Scientist: The surface this nanobody covers is a helical face, with neighbouring loops and the C-terminal tail, on an Smr/MutS family protein from a Leptospiraceae bacterium.

The target sequence is: MREIHVRRLRYPEARRELERQLNAAFMAGERRVHVVHGVGSGRLKKMVADLVQEMGFGSVVERDALMYNPGVTVVDLFPPDQQTLKMYRG

The starting nanobody is: QVQLVESGGGLVQAGDSLRLSCAASGRTSSTYLMGWFRQAPGKERERVASIFWSSGTADYADSVKGRFTISRDNAKRTLYLQMNTLKPEDTAVYYCAAFSGRGTGYWGQGTQVTVSS

Predicted complex (target, then binder):
């Protein structure tokens, strides 16, 4: 499972790194990623949620309180369609 | 429904540069990611580079970092791959791909790049 660590990055660099790694994860056909952003002021957490909504190929996973980690956002990615899978295999 | 047409492939010598183009037409407004893939004879298809269409943020395979640059021209609906310092191992059919919706992928027919020593 991919972990994307952005908590040690300044905001512009964190956004760029998250975009880069979400790009790579989607293109690799990964189904779930964990984004480690830390707690802090909440700015990075909001950035992650906003970016996932903007990008359109994934969604933030809602978790119950016992499984909740406030420094981590879990993102599900849409699976590749059958046409894409045929290109990879054929 | 997106149609993709690649161009710019050819035969070159090691060390040369090439620029590939991919013209996108149809319903391109929902496309969020585009990329270049390649397949050498006897090998599996691999991702070369991909780019978020809205932001221009890109990612590259390790084998091409520093040599290849992906870019886009939003107004022309065109994706580019600038390939510098080409090596014989870059020889492959190069495919353009676009992704939209819930992961729907559209692919071109490919353009051959051959790098001789």

How do they meet?

Colleague: Numbering each chain sequentially, with no antibody scheme, the target's Phe26, Met27 and Phe57 form a hydrophobic patch under binder Tyr32, Leu33 and Phe99. CDR2 meets the target's polar Glu19, Arg20 and Asn23, CDR3 reaches its Asp81, and the framework covers its Met87 and Tyr88. All the structures and outcomes we discuss are computed predictions about the interface, not measurements.

Scientist: Each round makes swaps in the best binder so far, which we call the reference. Where does Leu33 to Ile in CDR1 belong: stronger, weaker or no change?

Colleague: No real change is predicted, so the reference stays. Both side chains touch target Asn23 and Met27, but isoleucine trades Phe26 for Phe57. Exchanging one aromatic neighbour for another may simply balance out.

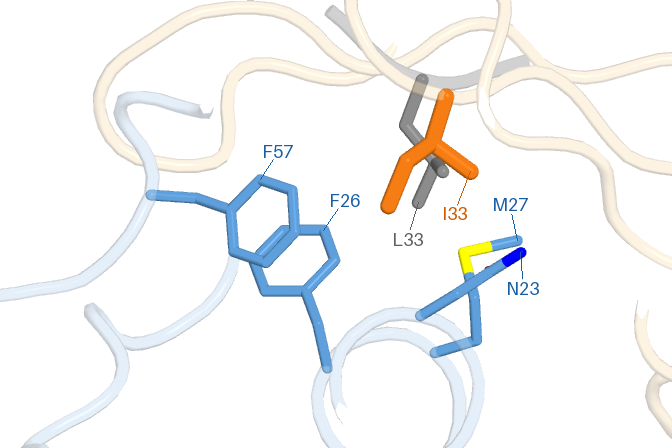
Leu33 to Ile, with the old side chain gray, the new one orange, and target Asn23, Phe26, Met27 and Phe57 blue. Only one of the repeated predictions is pictured each time, with dashes for its possible hydrogen bonds; the discussion ignores those that don't recur across predictions.

Scientist: Is a variant with Tyr32 to Met, Leu33 to Tyr, Asp59 to Tyr and Gly101 to Asp stronger or weaker than the reference?

Colleague: Weaker, by prediction, and it cannot be placed reliably. It alters two residues lying on the hydrophobic patch and removes the charge Asp59 pairs with target Arg20. Either could hurt, but no single swap can be blamed.

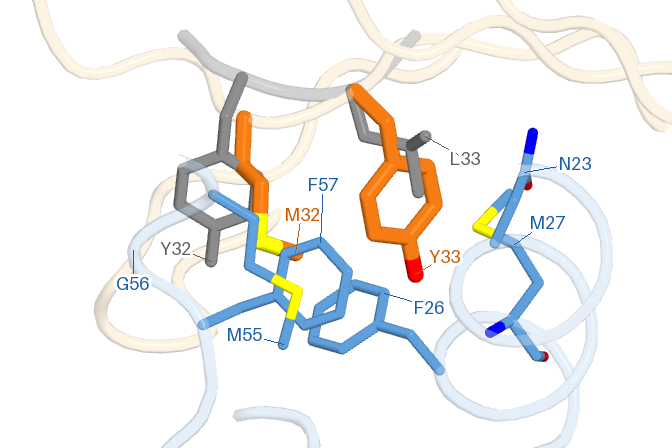
Leu33 to Tyr and Tyr32 to Met, laid onto the earlier pose near target Phe26, Met27 and Phe57.

Scientist: Do Tyr32 to Phe, Leu33 to Ile, Phe52 to Leu and Ser54 to Lys together make the association less stable?

Colleague: No, it is predicted to become far more stable, and this is the new reference. Phe32 keeps target Phe26 and Phe57 while shedding a hydroxyl, and Ile33 touches both rings. In CDR2, Leu52 retains target Glu19, Asn23 and Phe57 but gives up Met55, while Lys54 brings a positive charge just within reach of target Glu54. Binder Glu44 also gains contact with target Arg89. This round alone cannot divide the credit.

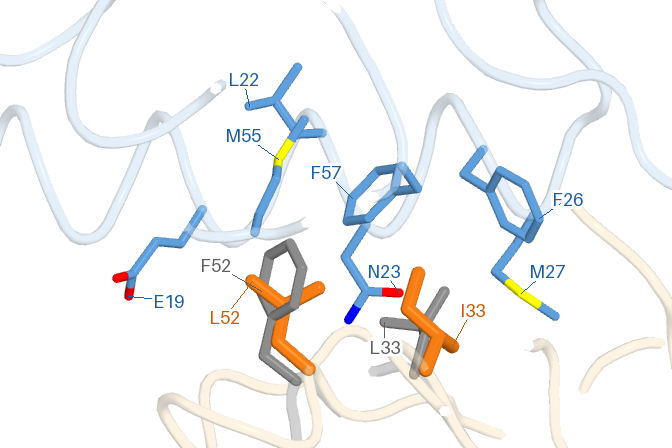
Leu33 to Ile and Phe52 to Leu beside target Glu19, Asn23, Phe26, Met55 and Phe57.

Scientist: How would you describe the impact of Thr57 to Ile in CDR2?

Colleague: Negligible, the prediction suggests, so threonine stays. Isoleucine loses the hydrogen bond to target Glu19 but extends its packing to Arg16, which may compensate. Binder Gly103 also loses its backbone bond to target Asp81.

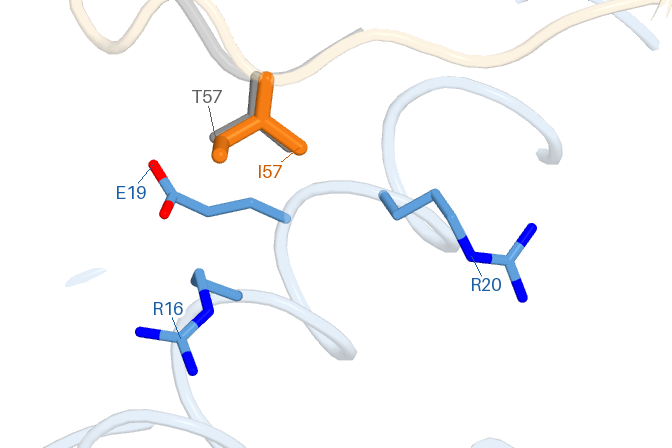
Thr57 to Ile beside target Arg16, Glu19 and Arg20.

Scientist: Would ordering Ser29 to Asp, Leu52 to Phe, Lys54 to Ser and Thr104 to Arg give me a better binder?

Colleague: No, a far worse one is expected. Phe52 adds target Leu22 and Met55, yet Ser54 cannot reach target Glu54, and binder Thr57 loses its backbone bond to target Asn23. Asp29 finds no steady partner, and Arg104 only grazes target Asp81. Broader packing at one position does not guarantee a better design.

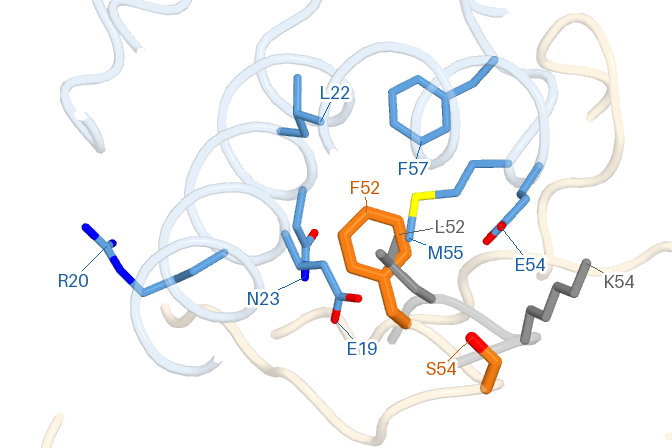
Leu52 to Phe and Lys54 to Ser near target Glu19, Leu22, Glu54, Met55 and Phe57.

Scientist: Tag the combination of Ile33 to Val, Lys54 to Asn, Phe99 to Leu and Arg102 to Tyr: better, worse or tie?

Colleague: Worse, by a large predicted margin, with no trustworthy pose. Ile33 and Phe99 both lie against target Phe26 in the reference, so shrinking both might loosen the hydrophobic centre. The two lost positive charges could matter too.

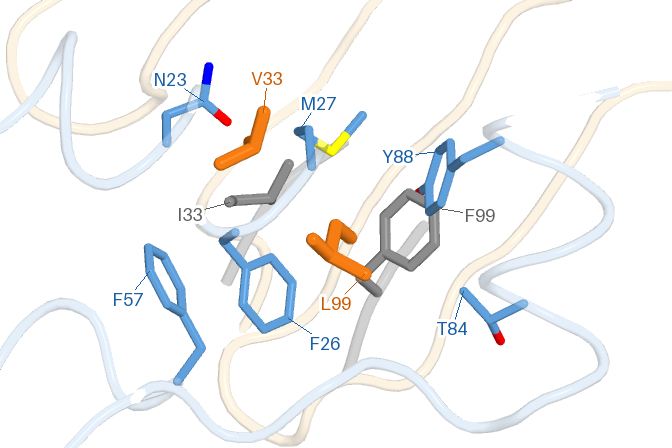
Phe99 to Leu and Ile33 to Val among target Phe26, Met27, Phe57, Thr84 and Tyr88.

Scientist: Take Ser50 to Met, Ile51 to Asp, Ser55 to Tyr and Thr104 to Arg. Stronger, weaker or unchanged?

Colleague: Much weaker, as modelled, and its placement is uncertain. Ser50 hydrogen bonds to target Asn23 beside Met27, and methionine offers bulk in place of that hydroxyl. The other three positions make only glancing contacts in the reference, though a charge replacing Ile51 might disturb the binder's own fold.

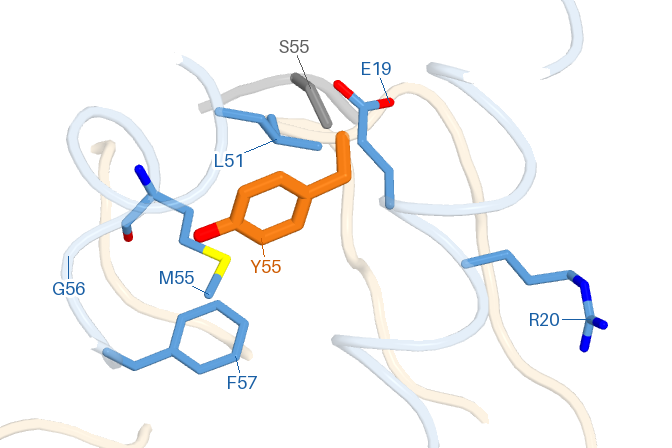
Ser55 to Tyr, laid onto the earlier pose near target Glu19, Arg20, Met55 and Phe57.

Scientist: Which better describes Gly101 to Lys in CDR3, stronger or weaker than the reference?

Colleague: Stronger, according to the prediction, and it becomes the reference. The glycine skims target Gly56 and Phe78, while the lysine has no steady partner, so its own contacts do not explain the gain. The effect may be indirect: binder Leu52, Lys54 and Phe99 gain packing against target Met55, Glu54 and Tyr88 respectively, although Ile33 loses target Asn23.

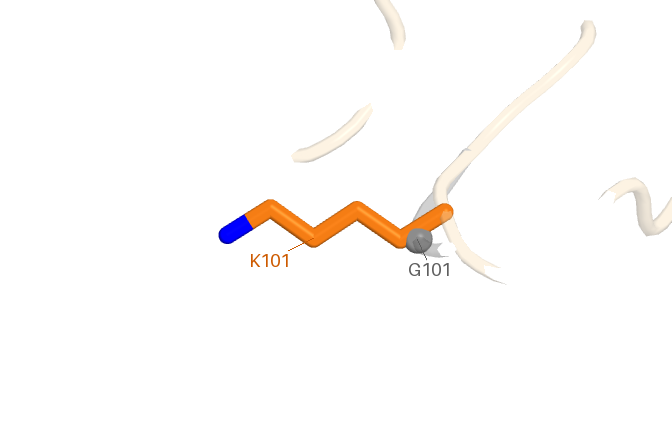
Gly101 to Lys, with no target residue close enough to be drawn.

Scientist: Does Ile33 to Met destabilize the association?

Colleague: Yes, predicted stability falls sharply. Methionine keeps target Phe26 and Phe57 and adds Asn23 and Met27, but framework Arg45 and Arg47 lose their backbone bonds to target Arg89. Perhaps the longer side chain reseats the binder at the expense of its hold on the tail.

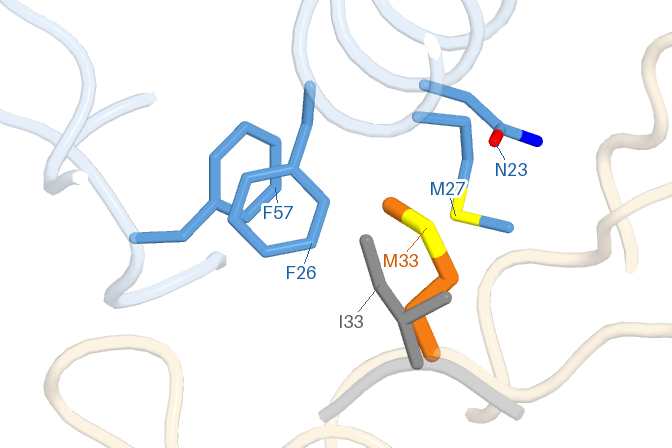
Ile33 to Met beside target Asn23, Phe26, Met27 and Phe57.

Scientist: What impact does Ser50 to Gly have on binding?

Colleague: Strongly negative, going by the prediction. The backbone bond to target Asn23 survives, but the side-chain bond to it and the packing against Met27 disappear. Binder Glu44 also loses its salt bridge to target Arg89. A small hydroxyl side chain seems well suited to this boundary between polar and hydrophobic surface.

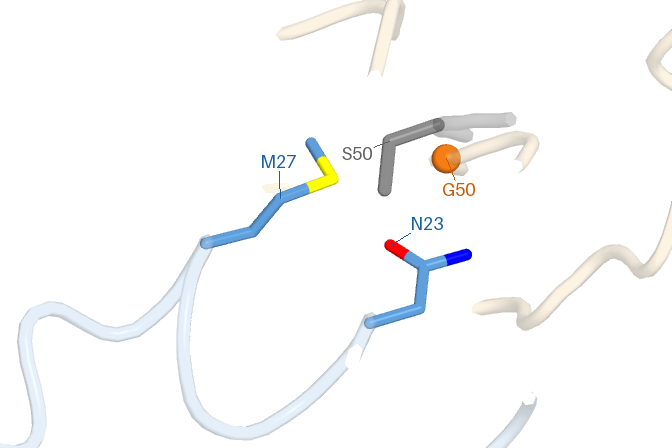
Ser50 to Gly beside target Asn23 and Met27.

Scientist: Would I get a better binder by ordering Ser55 to Asn, Asp59 to Gly, Phe99 to Leu and Gly105 to Arg?

Colleague: No, it is predicted to be far worse, with no dependable pose. In the reference, Ser55 hydrogen bonds to target Glu19, Asp59 pairs with target Arg20, and Phe99 spans the target from Phe26 to Tyr88. All are disturbed at once, so the cause stays unresolved.

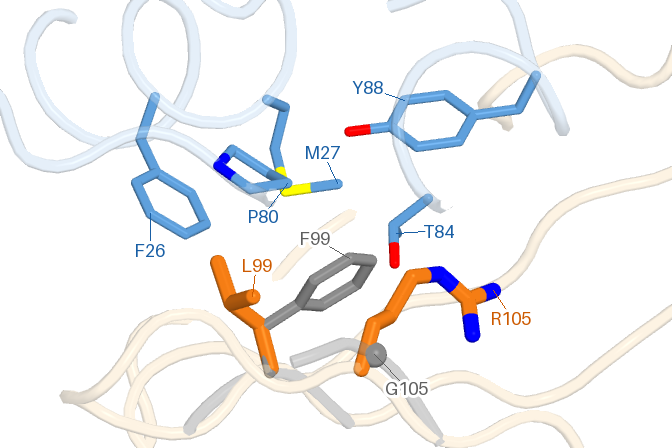
Phe99 to Leu and Gly105 to Arg, laid onto the earlier pose near target Phe26, Met27, Pro80, Thr84 and Tyr88.

Scientist: Better, worse or tie for Lys54 to Ser, Ser55 to Gly, Ala58 to Thr and Arg102 to Thr?

Colleague: Far worse in the prediction, which gives no convincing arrangement for the pair. Ala58 and Arg102 hardly meet the target in the reference. Losing the side chains that reach target Glu54 and Glu19 is a likelier cause, though that is an inference.

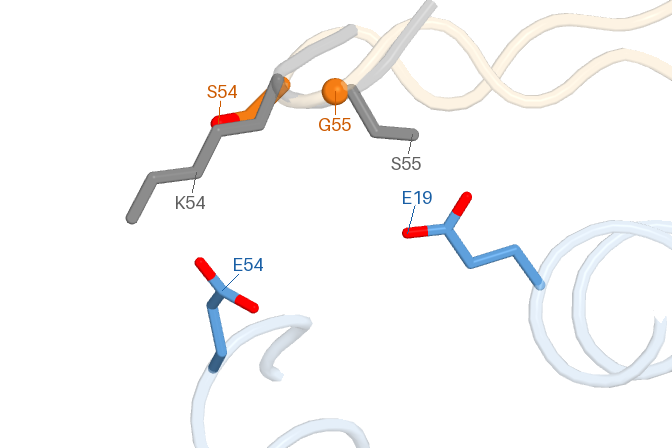
Lys54 to Ser and Ser55 to Gly, laid onto the earlier pose beside target Glu19 and Glu54.

Scientist: Sort Gly103 to Arg for me: stronger, weaker or no change?

Colleague: Far weaker, as computed. Arginine hydrogen bonds to the target backbone at Phe26, Glu30 and Phe78 and packs widely around them. However, glycine's backbone bond to target Asp81 goes, as does binder Glu44's salt bridge to target Arg89. Accommodating so large a residue may cost more than its contacts return.

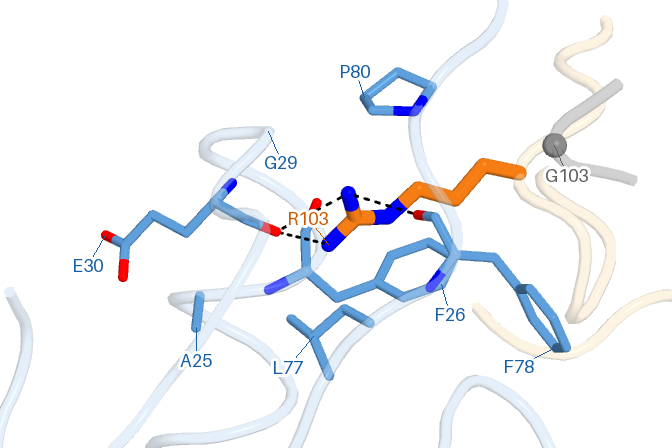
Gly103 to Arg among target Phe26, Gly29, Glu30, Leu77, Phe78 and Pro80.

Scientist: With Ser30 to Arg, Leu52 to Phe, Lys54 to Ser and Thr104 to Arg, is the binder stronger or weaker?

Colleague: Much weaker, by prediction. Phe52 keeps target Met55 and Phe57 but loses Glu19 and Asn23, Ser54 drops target Glu54, and neither new arginine makes a firm contact. Binder Arg47 also releases target Arg89 and Gly90. The swaps at 52, 54 and 104 lose together in the fifth round too, which casts suspicion on the trio without separating them.

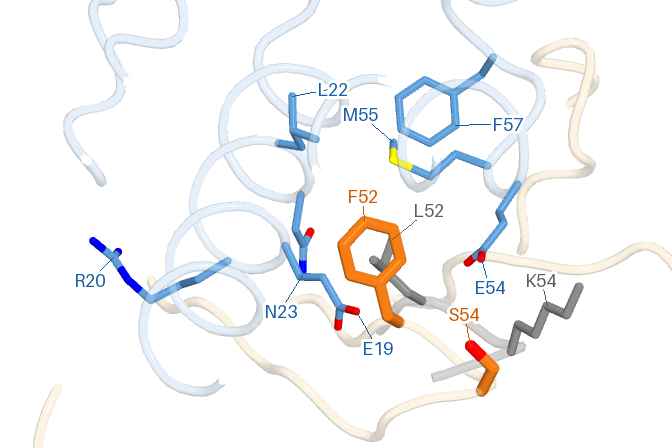
Leu52 to Phe and Lys54 to Ser near target Glu19, Asn23, Glu54, Met55 and Phe57.

Scientist: Is the association less stable with Gly103 to Ser?

Colleague: Yes, far less in the model. Serine only brushes target Asp81, and although binder Gly105 picks up a bond to that residue, Glu44 and Arg45 lose contacts with target Arg89 and Tyr88. With both small and large replacements faring badly, the loop may need a backbone shape that glycine adopts most easily.

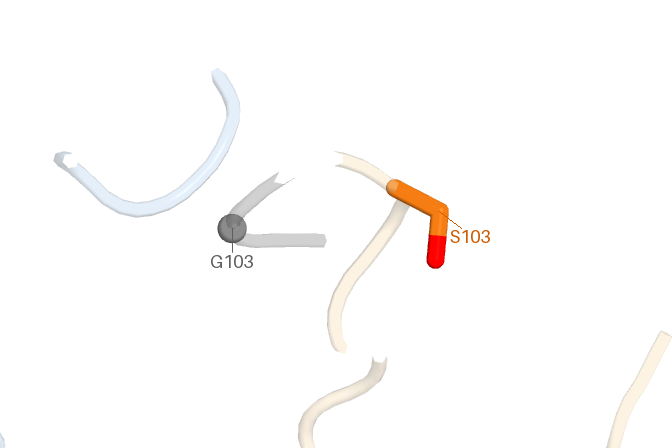
Gly103 to Ser, with the old binder laid onto the new pose and no target residue near enough to draw.

Scientist: How does Phe32 to Tyr affect binding?

Colleague: Very negatively, the prediction says, and no reliable pose remains. Phe32 rests against target Phe26 and Phe57, where a hydroxyl may be costly to bury. This reverses one swap from the third round in isolation, so phenylalanine appears important in the current reference, even though the starting design docks with tyrosine.

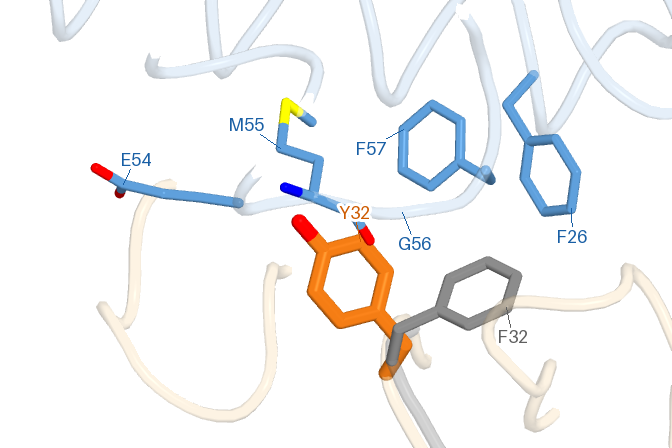
Phe32 to Tyr beside target Phe26, Met55, Gly56 and Phe57.

Scientist: Would ordering Thr104 to Gly improve on what I have?

Colleague: No, expect a far worse binder. Both residues merely graze target Asp81, so local contacts do not explain it. Elsewhere, binder Ile33 loses target Phe57, and Arg45 and Arg47 lose their backbone bonds to target Arg89. A run of three glycines might leave CDR3 too flexible.

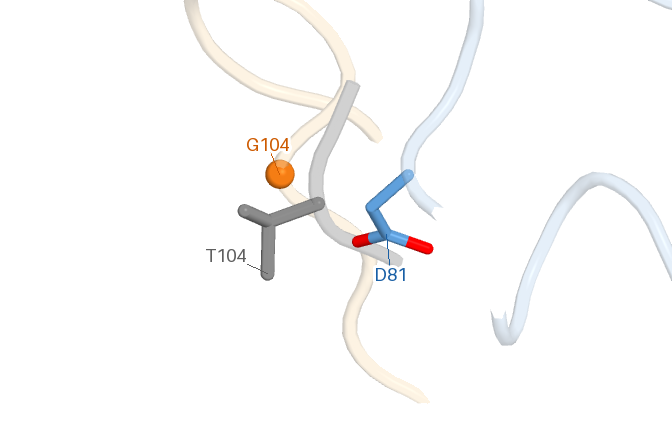
Thr104 to Gly beside target Asp81.

Scientist: Which tag fits Lys54 to Asn: better, worse or tie?

Colleague: Worse, and the predicted drop is large. The shorter, neutral asparagine no longer reaches target Glu54, and binder Glu44 and Arg45 lose contacts with target Arg89 and Tyr88. Lysine's length and charge plausibly suit its acidic neighbour, although the modelled contact is packing rather than a salt bridge.

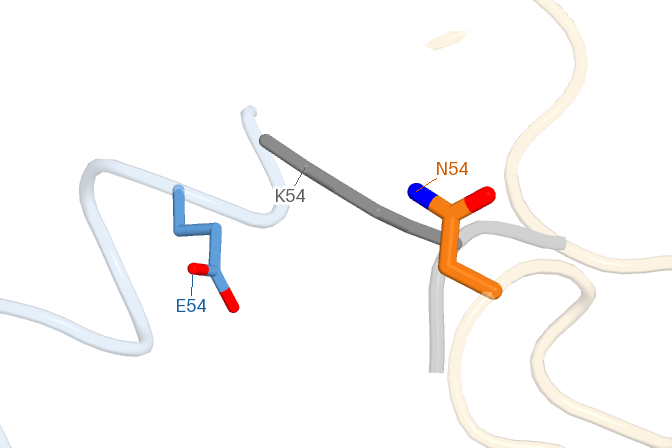
Lys54 to Asn beside target Glu54.

Scientist: Does Ile33 to Arg count as stronger, weaker or no change?

Colleague: Far weaker is the prediction, with no settled placement. Isoleucine lies against target Phe26 and Phe57, and a long, charged side chain is probably a poor match for that hydrophobic spot.

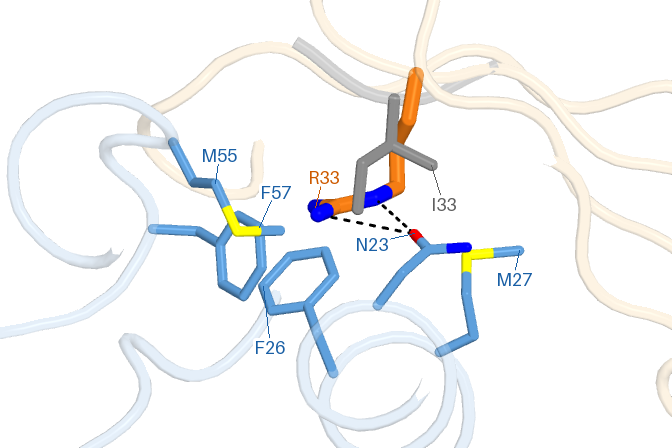
Ile33 to Arg near target Asn23, Phe26, Met27, Met55 and Phe57.

Scientist: Which design comes out best overall?

Colleague: The reference from the eighth round, carrying Tyr32 to Phe, Leu33 to Ile, Phe52 to Leu, Ser54 to Lys and Gly101 to Lys. It is predicted to bind far better than the start, with a confidently modelled interface.

Its sequence is: QVQLVESGGGLVQAGDSLRLSCAASGRTSSTFIMGWFRQAPGKERERVASILWKSGTADYADSVKGRFTISRDNAKRTLYLQMNTLKPEDTAVYYCAAFSKRGTGYWGQGTQVTVSS

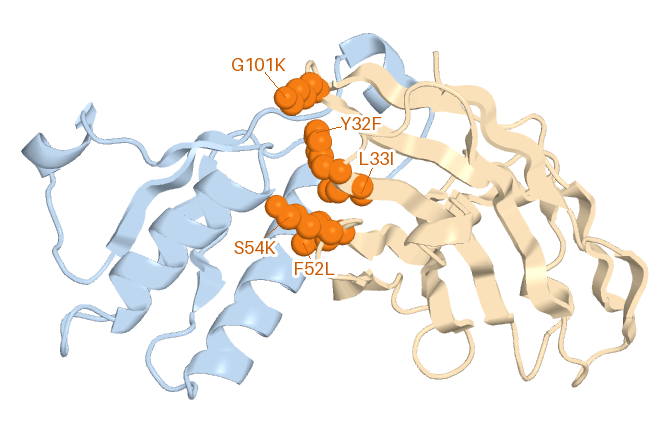
The whole final complex, with the target pale blue, the binder pale orange and the side chains that differ from the start as orange spheres.

Scientist: So what does this target want from a binder?

Colleague: The predictions favor nonpolar side chains over the target's Phe26, Met27 and Phe57. On the binder, that means phenylalanine at 32 and a compact aliphatic residue at 33, where isoleucine and leucine tie in the starting design. Leu52 and Phe99 complete the cover, though neither is ever swapped alone.

Around that patch they favor matched polar partners: binder Ser50 for target Asn23 and binder Lys54 for target Glu54. Binder Ser55 and Asp59 meet target Glu19 and Arg20, with support only from grouped swaps, while binder position 57 accepts threonine or isoleucine. In CDR3 they favor Lys101, Gly103 and Thr104, possibly for loop shape. Framework residues Glu44 through Arg47 hold the target's tail from Tyr88 to Gly90, and many losing variants give up part of that grip.

They disfavor a hydroxyl on the ring at binder position 32, methionine or arginine at 33, glycine at 50 or 104, asparagine at 54, and a side chain at 103. Extra local contacts are not enough, since several swaps add them while the predicted interface as a whole gets worse.